A nanobody against a Methylococcaceae acyl carrier protein

The starting design was a 124-residue nanobody (VHH) that had no reliably predicted position on its target, an acyl carrier protein from Methylococcaceae. All structures and outcomes here came from computation, and none from measurement.

Target sequence: MDKNTVIAQLAAHLQHSAPEQTGELTPDTPLLDDWFAHSMEVIQMVLFLEQRFGIKLGDADISADNFETLDALSDFVLAKLAG

Starting nanobody: EVQLVESGGGLVRAGGSLRLSCAASLRFDDDNSYVMGWFRQDPGKEREFVAAILVSSRVSSYPDSVKGRFTISKDNARNAVYLQMNNLKPEDTAVYYCAVDIQGDPHYFEFDYWGQGTQVTVSS

Structure prediction before any mutation:
Amino acid sequence: MDKNTVIAQLAAHLQHSAPEQTGELTPDTPLLDDWFAHSMEVIQMVLFLEQRFGIKLGDADISADNFETLDALSDFVLAKLAG
Amino acid sequence: EVQLVESGGGLVRAGGSLRLSCAASLRFDDDNSYVMGWFRQDPGKEREFVAAILVSSRVSSYPDSVKGRFTISKDNARNAVYLQMNNLKPEDTAVYYCAVDIQGDPHYFEFDYWGQGTQVTVSS
């Protein structure tokens, strides 16, 4: 699975789970203040990642470095898949 | 039908600690997509999210108001979740509720089952 496909799937989840967000969503868009403003959105993304990609996350994987942009999050997903 | 029973509430002085328990009638295992949560509410106010844990992975999340002081955990053998509350403040006074989302929809959480609540009172 390539990185652009992962990014597209992540973006689709965010747009579906937060339809009231109107900001532009690019691979470099900062997510922590808007799209992950509430801690429940992070749990939603974790569940999506586990269901869509078959990976399992732990508390140590939940970090600003991994969740700050779609570019970072997609790299994390690909690393877990290679693992 | 899911039943949730909270316990462990009480009166504690500011700076103290309490541990809440929520016993669930559903079976926890790592294949379930359940989200367990703790919420709190004073009468006449909106319910406030306090903590959540994804049962399948043990990933937890907290709002800034309690981050670093509260910890949610699960015990699969007892089908229970816990809320460890440290460094309690008078502002933490509320009825605390345990809740569960059993649907497993990553786009929208709906907490369909709630406990009856346990009172936590923090005195200065």
């Amino acid at each position: 699975m390539d990185k652009n496909t992962v990014i597209a799937q992540l973006a689709a989840h965010l747009q579906h789970s937060a339809p009231e967000q109107t900001g532009e969503l690019t691979p470099d868009t900062p997510l922590l203040d808007d799209w992950f403003a509430h801690s429940m959105e992070v749990i939603q993304m974790v569940l999506f990642l586990e269901q869509r990609f078959g990976i399992k996350l732990g508390d140590a994987d939940i970090s600003a470095d991994n969740f700050e942009t779609l570019d970072a999050l997609s790299d994390f997903v690909l690393a877990k898949l290679a693992g | 039908e899911v039943q949730l029973v909270e316990s462990g509430g009480g009166l504690v002085r500011a700076g103290g600690s309490l541990r809440l328990s929520c016993a669930a009638s559903l079976r926890f295992d790592d294949d379930n997509s359940y989200v367990m949560g703790w919420f709190r509410q004073d009468p006449g106010k909106e319910r406030e999210f306090v903590a959540a844990i994804l049962v399948s992975s043990r990933v937890s999340s907290y709002p800034d108001s309690v981050k670093g002081r509260f910890t949610i955990s699960k015990d699969n053998a007892r089908n229970a979740v816990y809320l460890q509350m440290n460094n309690l403040k008078p502002e933490d006074t509320a009825v605390y509720y345990c809740a569960v989302d059993i649907q497993g929809d990553p786009h929208y959480f709906e907490f369909d089952y709630w406990g009856q609540g346990t009172q936590v009172t923090v005195s200065s």

Residues are numbered sequentially along each chain, without an antibody numbering scheme. Each variant was built on the best design so far, called the reference, and compared with it.

Variant 1. S33L/S57M replaced serines in the binder's CDR1 and CDR2 with larger hydrophobic residues. Neither serine had known contacts, since the reference had no settled pose. The variant's predicted engagement with the target faded. It also lacked a dependable pose, so no contacts could explain the decline. The starting design remained the reference.

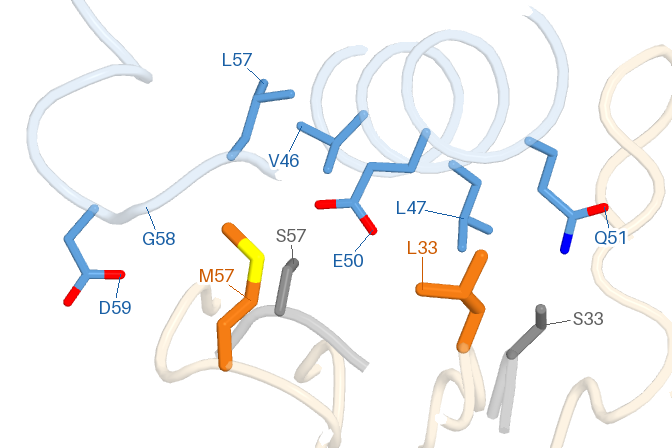
S33L/S57M near target L47, E50, Q51 and G58, with old side chains in gray, new ones in orange and target residues in blue. The close-ups each come from a single predicted structure, whose polar contacts are dashed; only those that persist from model to model count as bonds in the text.

Variant 2. V35N/L54R/S57F made a CDR1 valine polar, put a charge in place of a CDR2 leucine and gave binder position 57 an aromatic ring. The old residues again had no assignable partners. For predicted binding, the combination was harmful. The binder's placement stayed uncertain, leaving no structural account of the loss, and the edits were dropped.

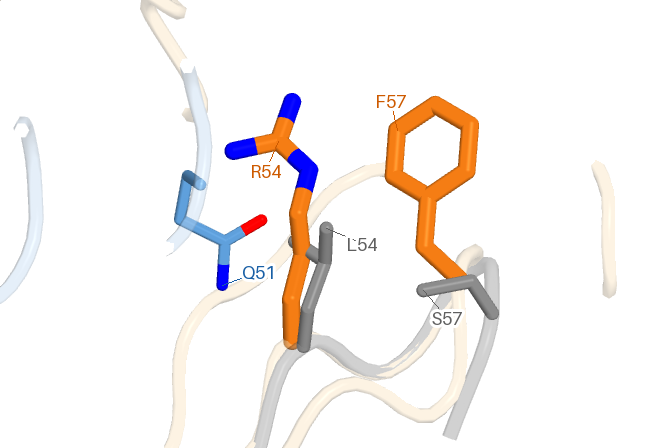
L54R and S57F with target Q51, the old binder laid onto the new pose.

Variant 3. L54Y/S57H/S61H/H107Y put ring-bearing side chains at three CDR2 positions and exchanged a CDR3 histidine for tyrosine. What the original residues touched was unknown. The predicted verdict was an impaired binder. The added rings produced no trustworthy pose, the cause of the decline could not be traced, and the starting design was kept.

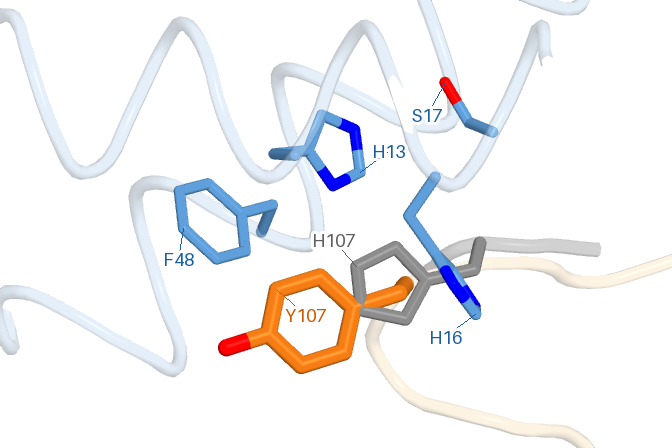
H107Y beside target H13, H16, S17 and F48.

Variant 4. S56R/V59H/S61E replaced three small CDR2 residues, none with established contacts, with larger polar or charged ones. Engagement with the target was predicted to intensify greatly, and a well-defined pose appeared. Binder R56 formed a salt bridge with target E50 and lay against target K56. Binder H59 hydrogen-bonded to target D59 and packed against target I62, while binder E61 hydrogen-bonded to target S39 and rested on target V42 and I43. These side chains paired polar tips with enough carbon to cover nearby hydrophobic surface, which probably helped fix the binder's orientation. No single edit could be given the credit. This variant became the reference.

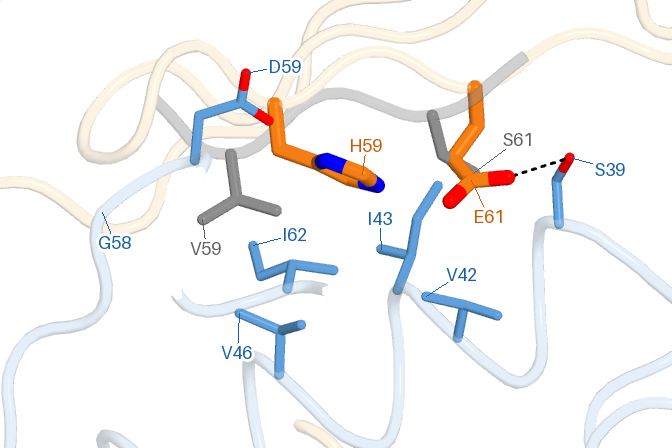
V59H and S61E among target S39, V42, I43, D59 and I62.

Variant 5. F109I exchanged an aromatic ring in CDR3 for a smaller, branched side chain. The phenylalanine had packed against target M40, I43, Q44 and L47. For binding to the target, the edit was predicted to be beneficial. Binder I109 kept M40, I43 and Q44 but no longer reached L47, which binder V35 also left. Meanwhile, binder H107 gained a backbone hydrogen bond to target Q44. The smaller residue may have let the loop settle more closely against the helix, a gain that outweighed the lost packing. F109I was carried forward.

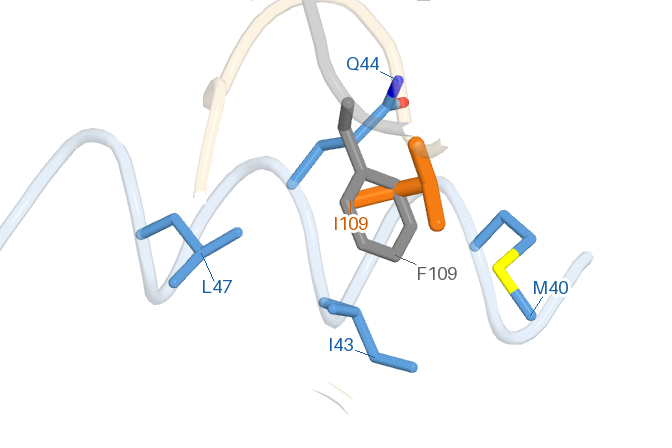
F109I against target M40, I43, Q44 and L47.

Variant 6. R56W substituted tryptophan for the CDR2 arginine that packed on target E50 and formed a salt bridge with it. The predicted verdict was a severely impaired binder, and the pose became unreliable. Because this was a lone edit, it showed how much the model depended on binder R56. Tryptophan offered no positive charge for the glutamate, and its rigid ring was probably a poor replacement for a long, flexible chain. Arginine was retained.

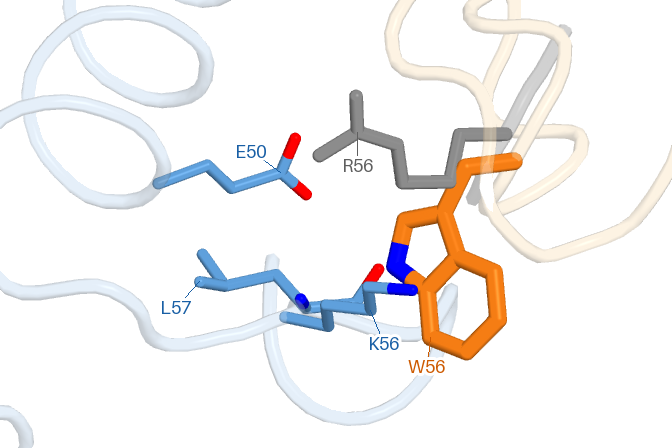
R56W near target E50, K56 and L57.

Variant 7. L54M altered the CDR2 leucine that sat on target I43 and V46. Predicted engagement with the target remained about steady. Binder M54 held those contacts and extended to target L47, without an evident benefit. This hydrophobic patch seemed to accept either medium-sized aliphatic side chain. The reference kept its leucine.

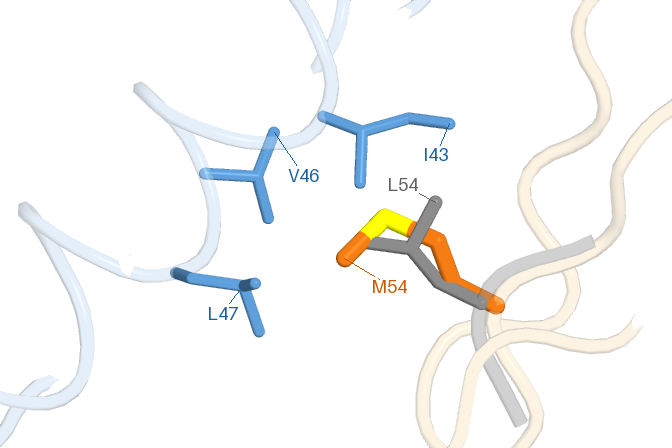
L54M over target I43, V46 and L47.

Variant 8. L54F/H59F/E61H changed three CDR2 contact residues together. Binder L54 had covered target I43 and V46, binder H59 had hydrogen-bonded to target D59 and touched I62, and binder E61 had hydrogen-bonded to target S39 while packing on V42 and I43. For predicted binding, the combination was very harmful, and no dependable pose remained. Phenylalanine at 59 could not supply a side-chain hydrogen bond, histidine at 61 lacked the carboxylate, and a ring at 54 may have crowded the helix. Any of these could have contributed. The reference was unchanged.

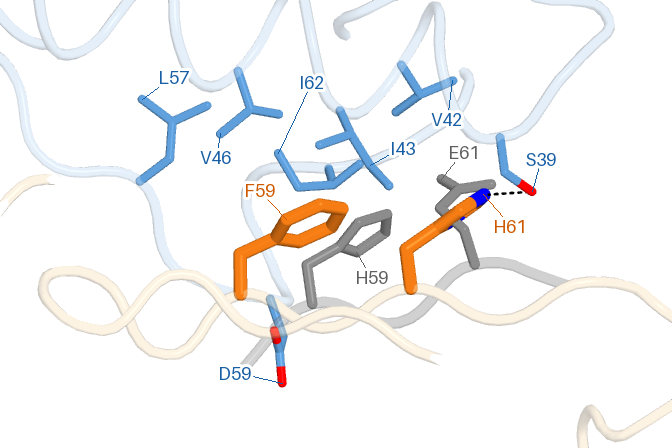
H59F and E61H with target S39, V42, I43, D59 and I62.

Variant 9. S33Y/Y108N added a ring in CDR1 and removed one in CDR3. Binder S33 had only grazed target L47, and binder Y108 had made marginal contact with target Q44. The predicted verdict was an improved binder. Binder Y33 packed on target L47 and Q51, while N108 stayed peripheral. Binder H107 also gained packing and a hydrogen bond with target H13. In exchange, the salt bridge from binder D31 to target K56 disappeared, as did the packing of binder S57 on target G58 and binder P106 on target Q51. Better coverage of L47 was a plausible source of the gain, though the edits were not separated. Both entered the reference.

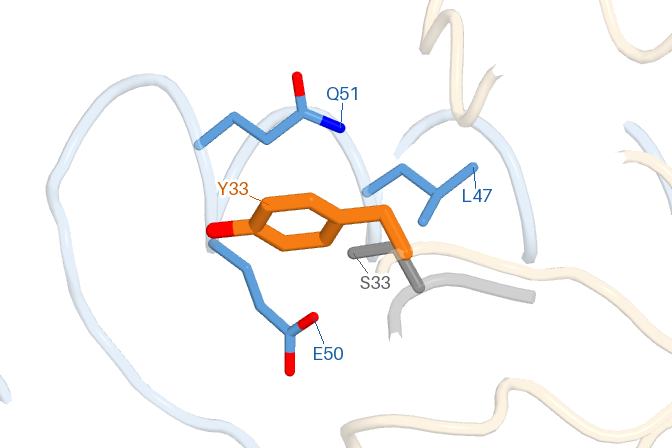
S33Y beside target L47, E50 and Q51.

Variant 10. Y33F removed the hydroxyl from the CDR1 ring lying on target L47 and Q51. The variant's engagement was predicted to stay much the same. Binder F33 preserved that packing and also touched target E50. The hydroxyl therefore appeared dispensable, suggesting that the ring did the work at this position. Y33 stayed in the reference.

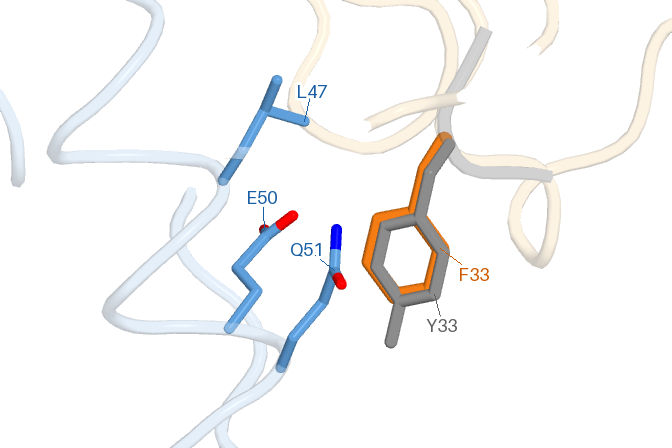
Y33F with target L47, E50 and Q51.

Variant 11. R56S/H59V/H107P/I109F restored three starting residues and put proline into CDR3. In the reference, binder R56 bridged to target E50, hydrogen-bonded to the backbone of target I55 and packed on target K56. Binder H59 engaged target D59 and I62, and binder I109 covered target M40, I43 and Q44. Binder H107 hydrogen-bonded to target H13 and S17, packed on H16 and made its backbone bond to Q44. For binding to the target, the set was predicted to be highly detrimental, and the pose was no longer well defined. Serine and valine could not reproduce the CDR2 polar contacts, and proline has no backbone NH to donate, so several anchors probably failed together. None of the edits was kept.

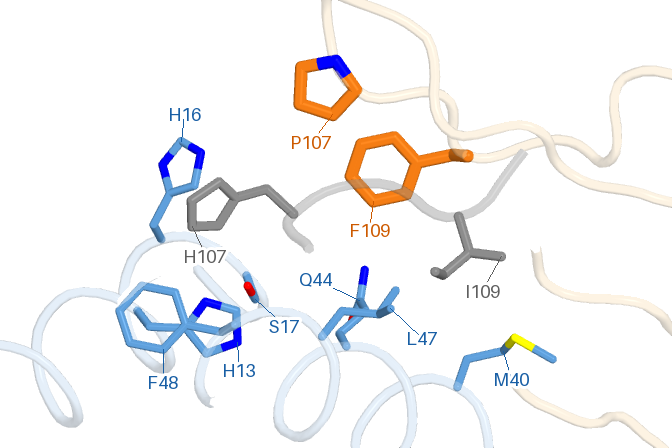
I109F and H107P near target H16, M40, Q44 and L47, the variant laid onto the earlier design's pose.

Variant 12. S60T added a methyl group to a CDR2 serine that only brushed target D59. The predicted verdict was an essentially equivalent binder. Binder T60 made the same faint contact, consistent with a position that contributed little despite lying between H59 and E61. The reference stayed as it was.

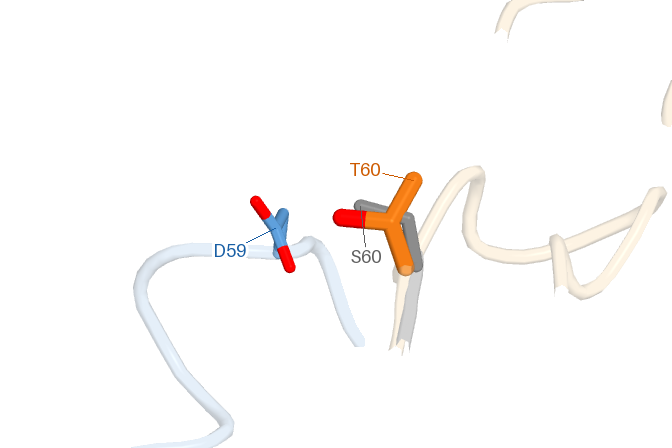
S60T next to target D59.

Variant 13. Y33S/H107Q replaced the CDR1 ring on target L47 and Q51, together with the CDR3 histidine that engaged target H13, H16, S17 and Q44. Predicted engagement with the target weakened. Binder S33 scarcely reached L47. Binder Q107 kept the hydrogen bond to H13 and the backbone bond to Q44, but lost the S17 bond and the packing on H13 and H16. Binder P106 regained contact with target Q51, evidently without making up the difference. Reduced packing at either edited position could have explained the decline, and the variant was set aside.

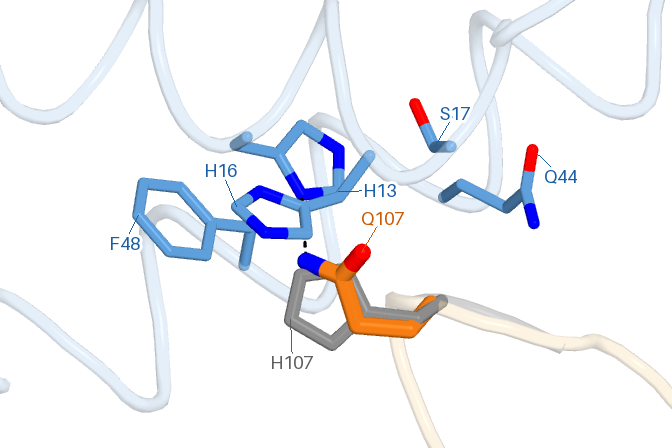
H107Q among target H13, H16, S17 and Q44.

Variant 14. N32S/M36V/S60T/H107V spanned all three CDRs. Binder N32 and M36 had no persistent target contacts, and S60 was barely within reach of target D59. Binder H107 held hydrogen bonds to target H13 and S17, packing on H13 and H16, and the backbone bond to Q44. For predicted binding, the combination was beneficial. Binder S32 and V36 stayed off the interface, and T60 remained marginal. Binder V107 retained only the H16 packing and the Q44 backbone bond, so the histidine's side-chain hydrogen bonds were not essential in this setting. The contacts did not explain the gain. S60T alone had made little difference, and the other edits might have acted through loop shape. All four passed into the reference.

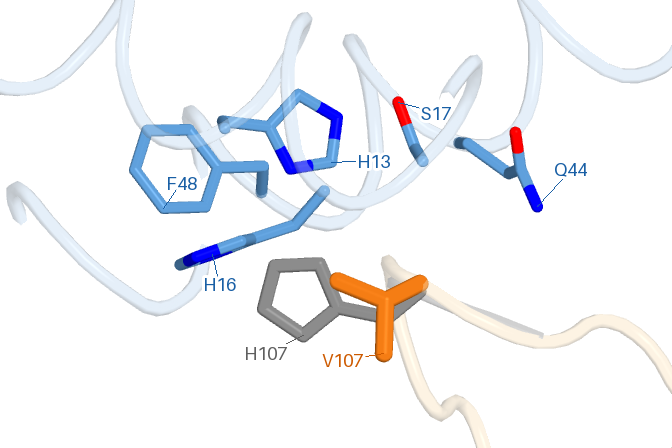
H107V with target H13, H16, S17 and Q44.

Variant 15. G104Y placed a large side chain on a CDR3 glycine whose backbone hydrogen-bonded to target Q51. The predicted verdict was a greatly impaired binder. Binder Y104 kept the hydrogen bond, and both it and binder P106 gained packing on Q51, but binder Y33 lost its contact with target L47. The added bulk may have disturbed the neighboring CDR1 ring, or the loop may have needed a backbone shape that favors glycine. The reference retained G104.

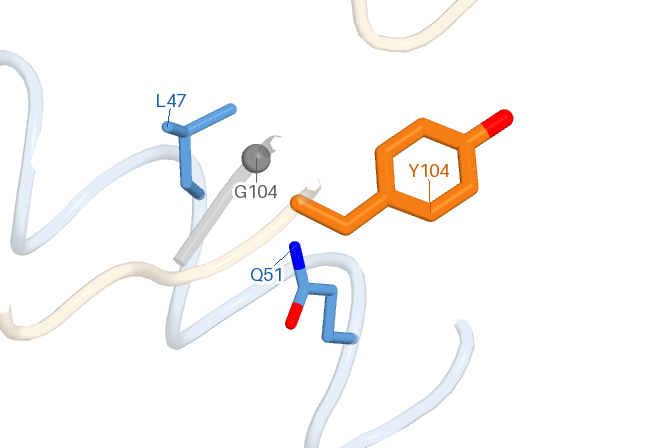
G104Y near target L47 and Q51.

Variant 16. L54G/V107Y removed the CDR2 side chain resting on target I43 and V46 and enlarged the CDR3 valine that packed on target H16 and bonded through its backbone to Q44. The variant's predicted engagement fell sharply. Binder G54 made no lasting contact, and binder R56 lost its packing on target K56. Binder Y107 kept the valine's contacts and additionally reached target H13 and F48. Uncovering the hydrophobic patch beneath position 54 seemed the likelier cause, although a cost from the tyrosine could not be excluded. Both edits were discarded.

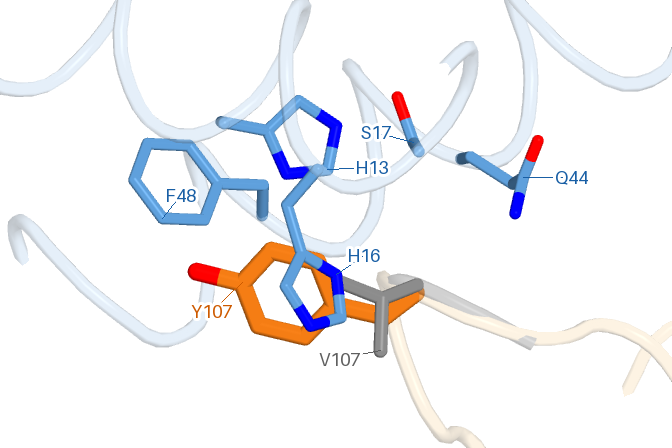
V107Y against target H13, H16, Q44 and F48.

The best design overall was variant 14, which carried N32S/S33Y/M36V/S56R/V59H/S60T/S61E/H107V/Y108N/F109I. It was predicted to bind far better than the starting nanobody, with a confidently modelled interface.

Final nanobody: EVQLVESGGGLVRAGGSLRLSCAASLRFDDDSYYVVGWFRQDPGKEREFVAAILVRSRHTEYPDSVKGRFTISKDNARNAVYLQMNNLKPEDTAVYYCAVDIQGDPVNIEFDYWGQGTQVTVSS

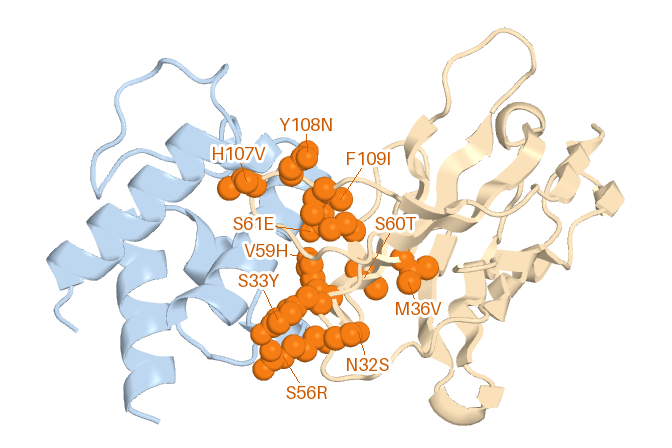
The final complex, with the target in pale blue, the binder in pale orange and side chains that differ from the start as orange spheres.

The predictions favored a binder that covered the target's helical face from S39 to Q51 with hydrophobic side chains and placed polar partners around it. At the center, they favored leucine or methionine at binder position 54 over target I43 and V46, isoleucine rather than phenylalanine at 109 against target M40, I43 and Q44, and tyrosine or phenylalanine at 33 on target L47 and Q51. Unedited binder residues completed the cover, with V35 on target I43, framework F49 on target S39 and M40, and P106 on target L47 and F48.

Around that center, the models favored binder R56 beside target E50 and K56, although the salt bridge seen earlier was not evident in the final model. They also favored hydrogen bonds from binder H59 to target D59 and from binder E61 to target S39, an arrangement supported only by combined edits. In CDR3, binder G104 and V107 made backbone hydrogen bonds to target Q51 and Q44, respectively, and a compact side chain at 107 was enough to meet target H16.

The clearest things to avoid, by these predictions, were tryptophan at binder position 56 and tyrosine at 104. Combinations that stripped the side chain from 54, removed the ring at 33 or replaced the CDR2 hydrogen-bonding residues also fared poorly. Extra contacts alone did not ensure better predicted binding, and were worth little when established packing was lost elsewhere.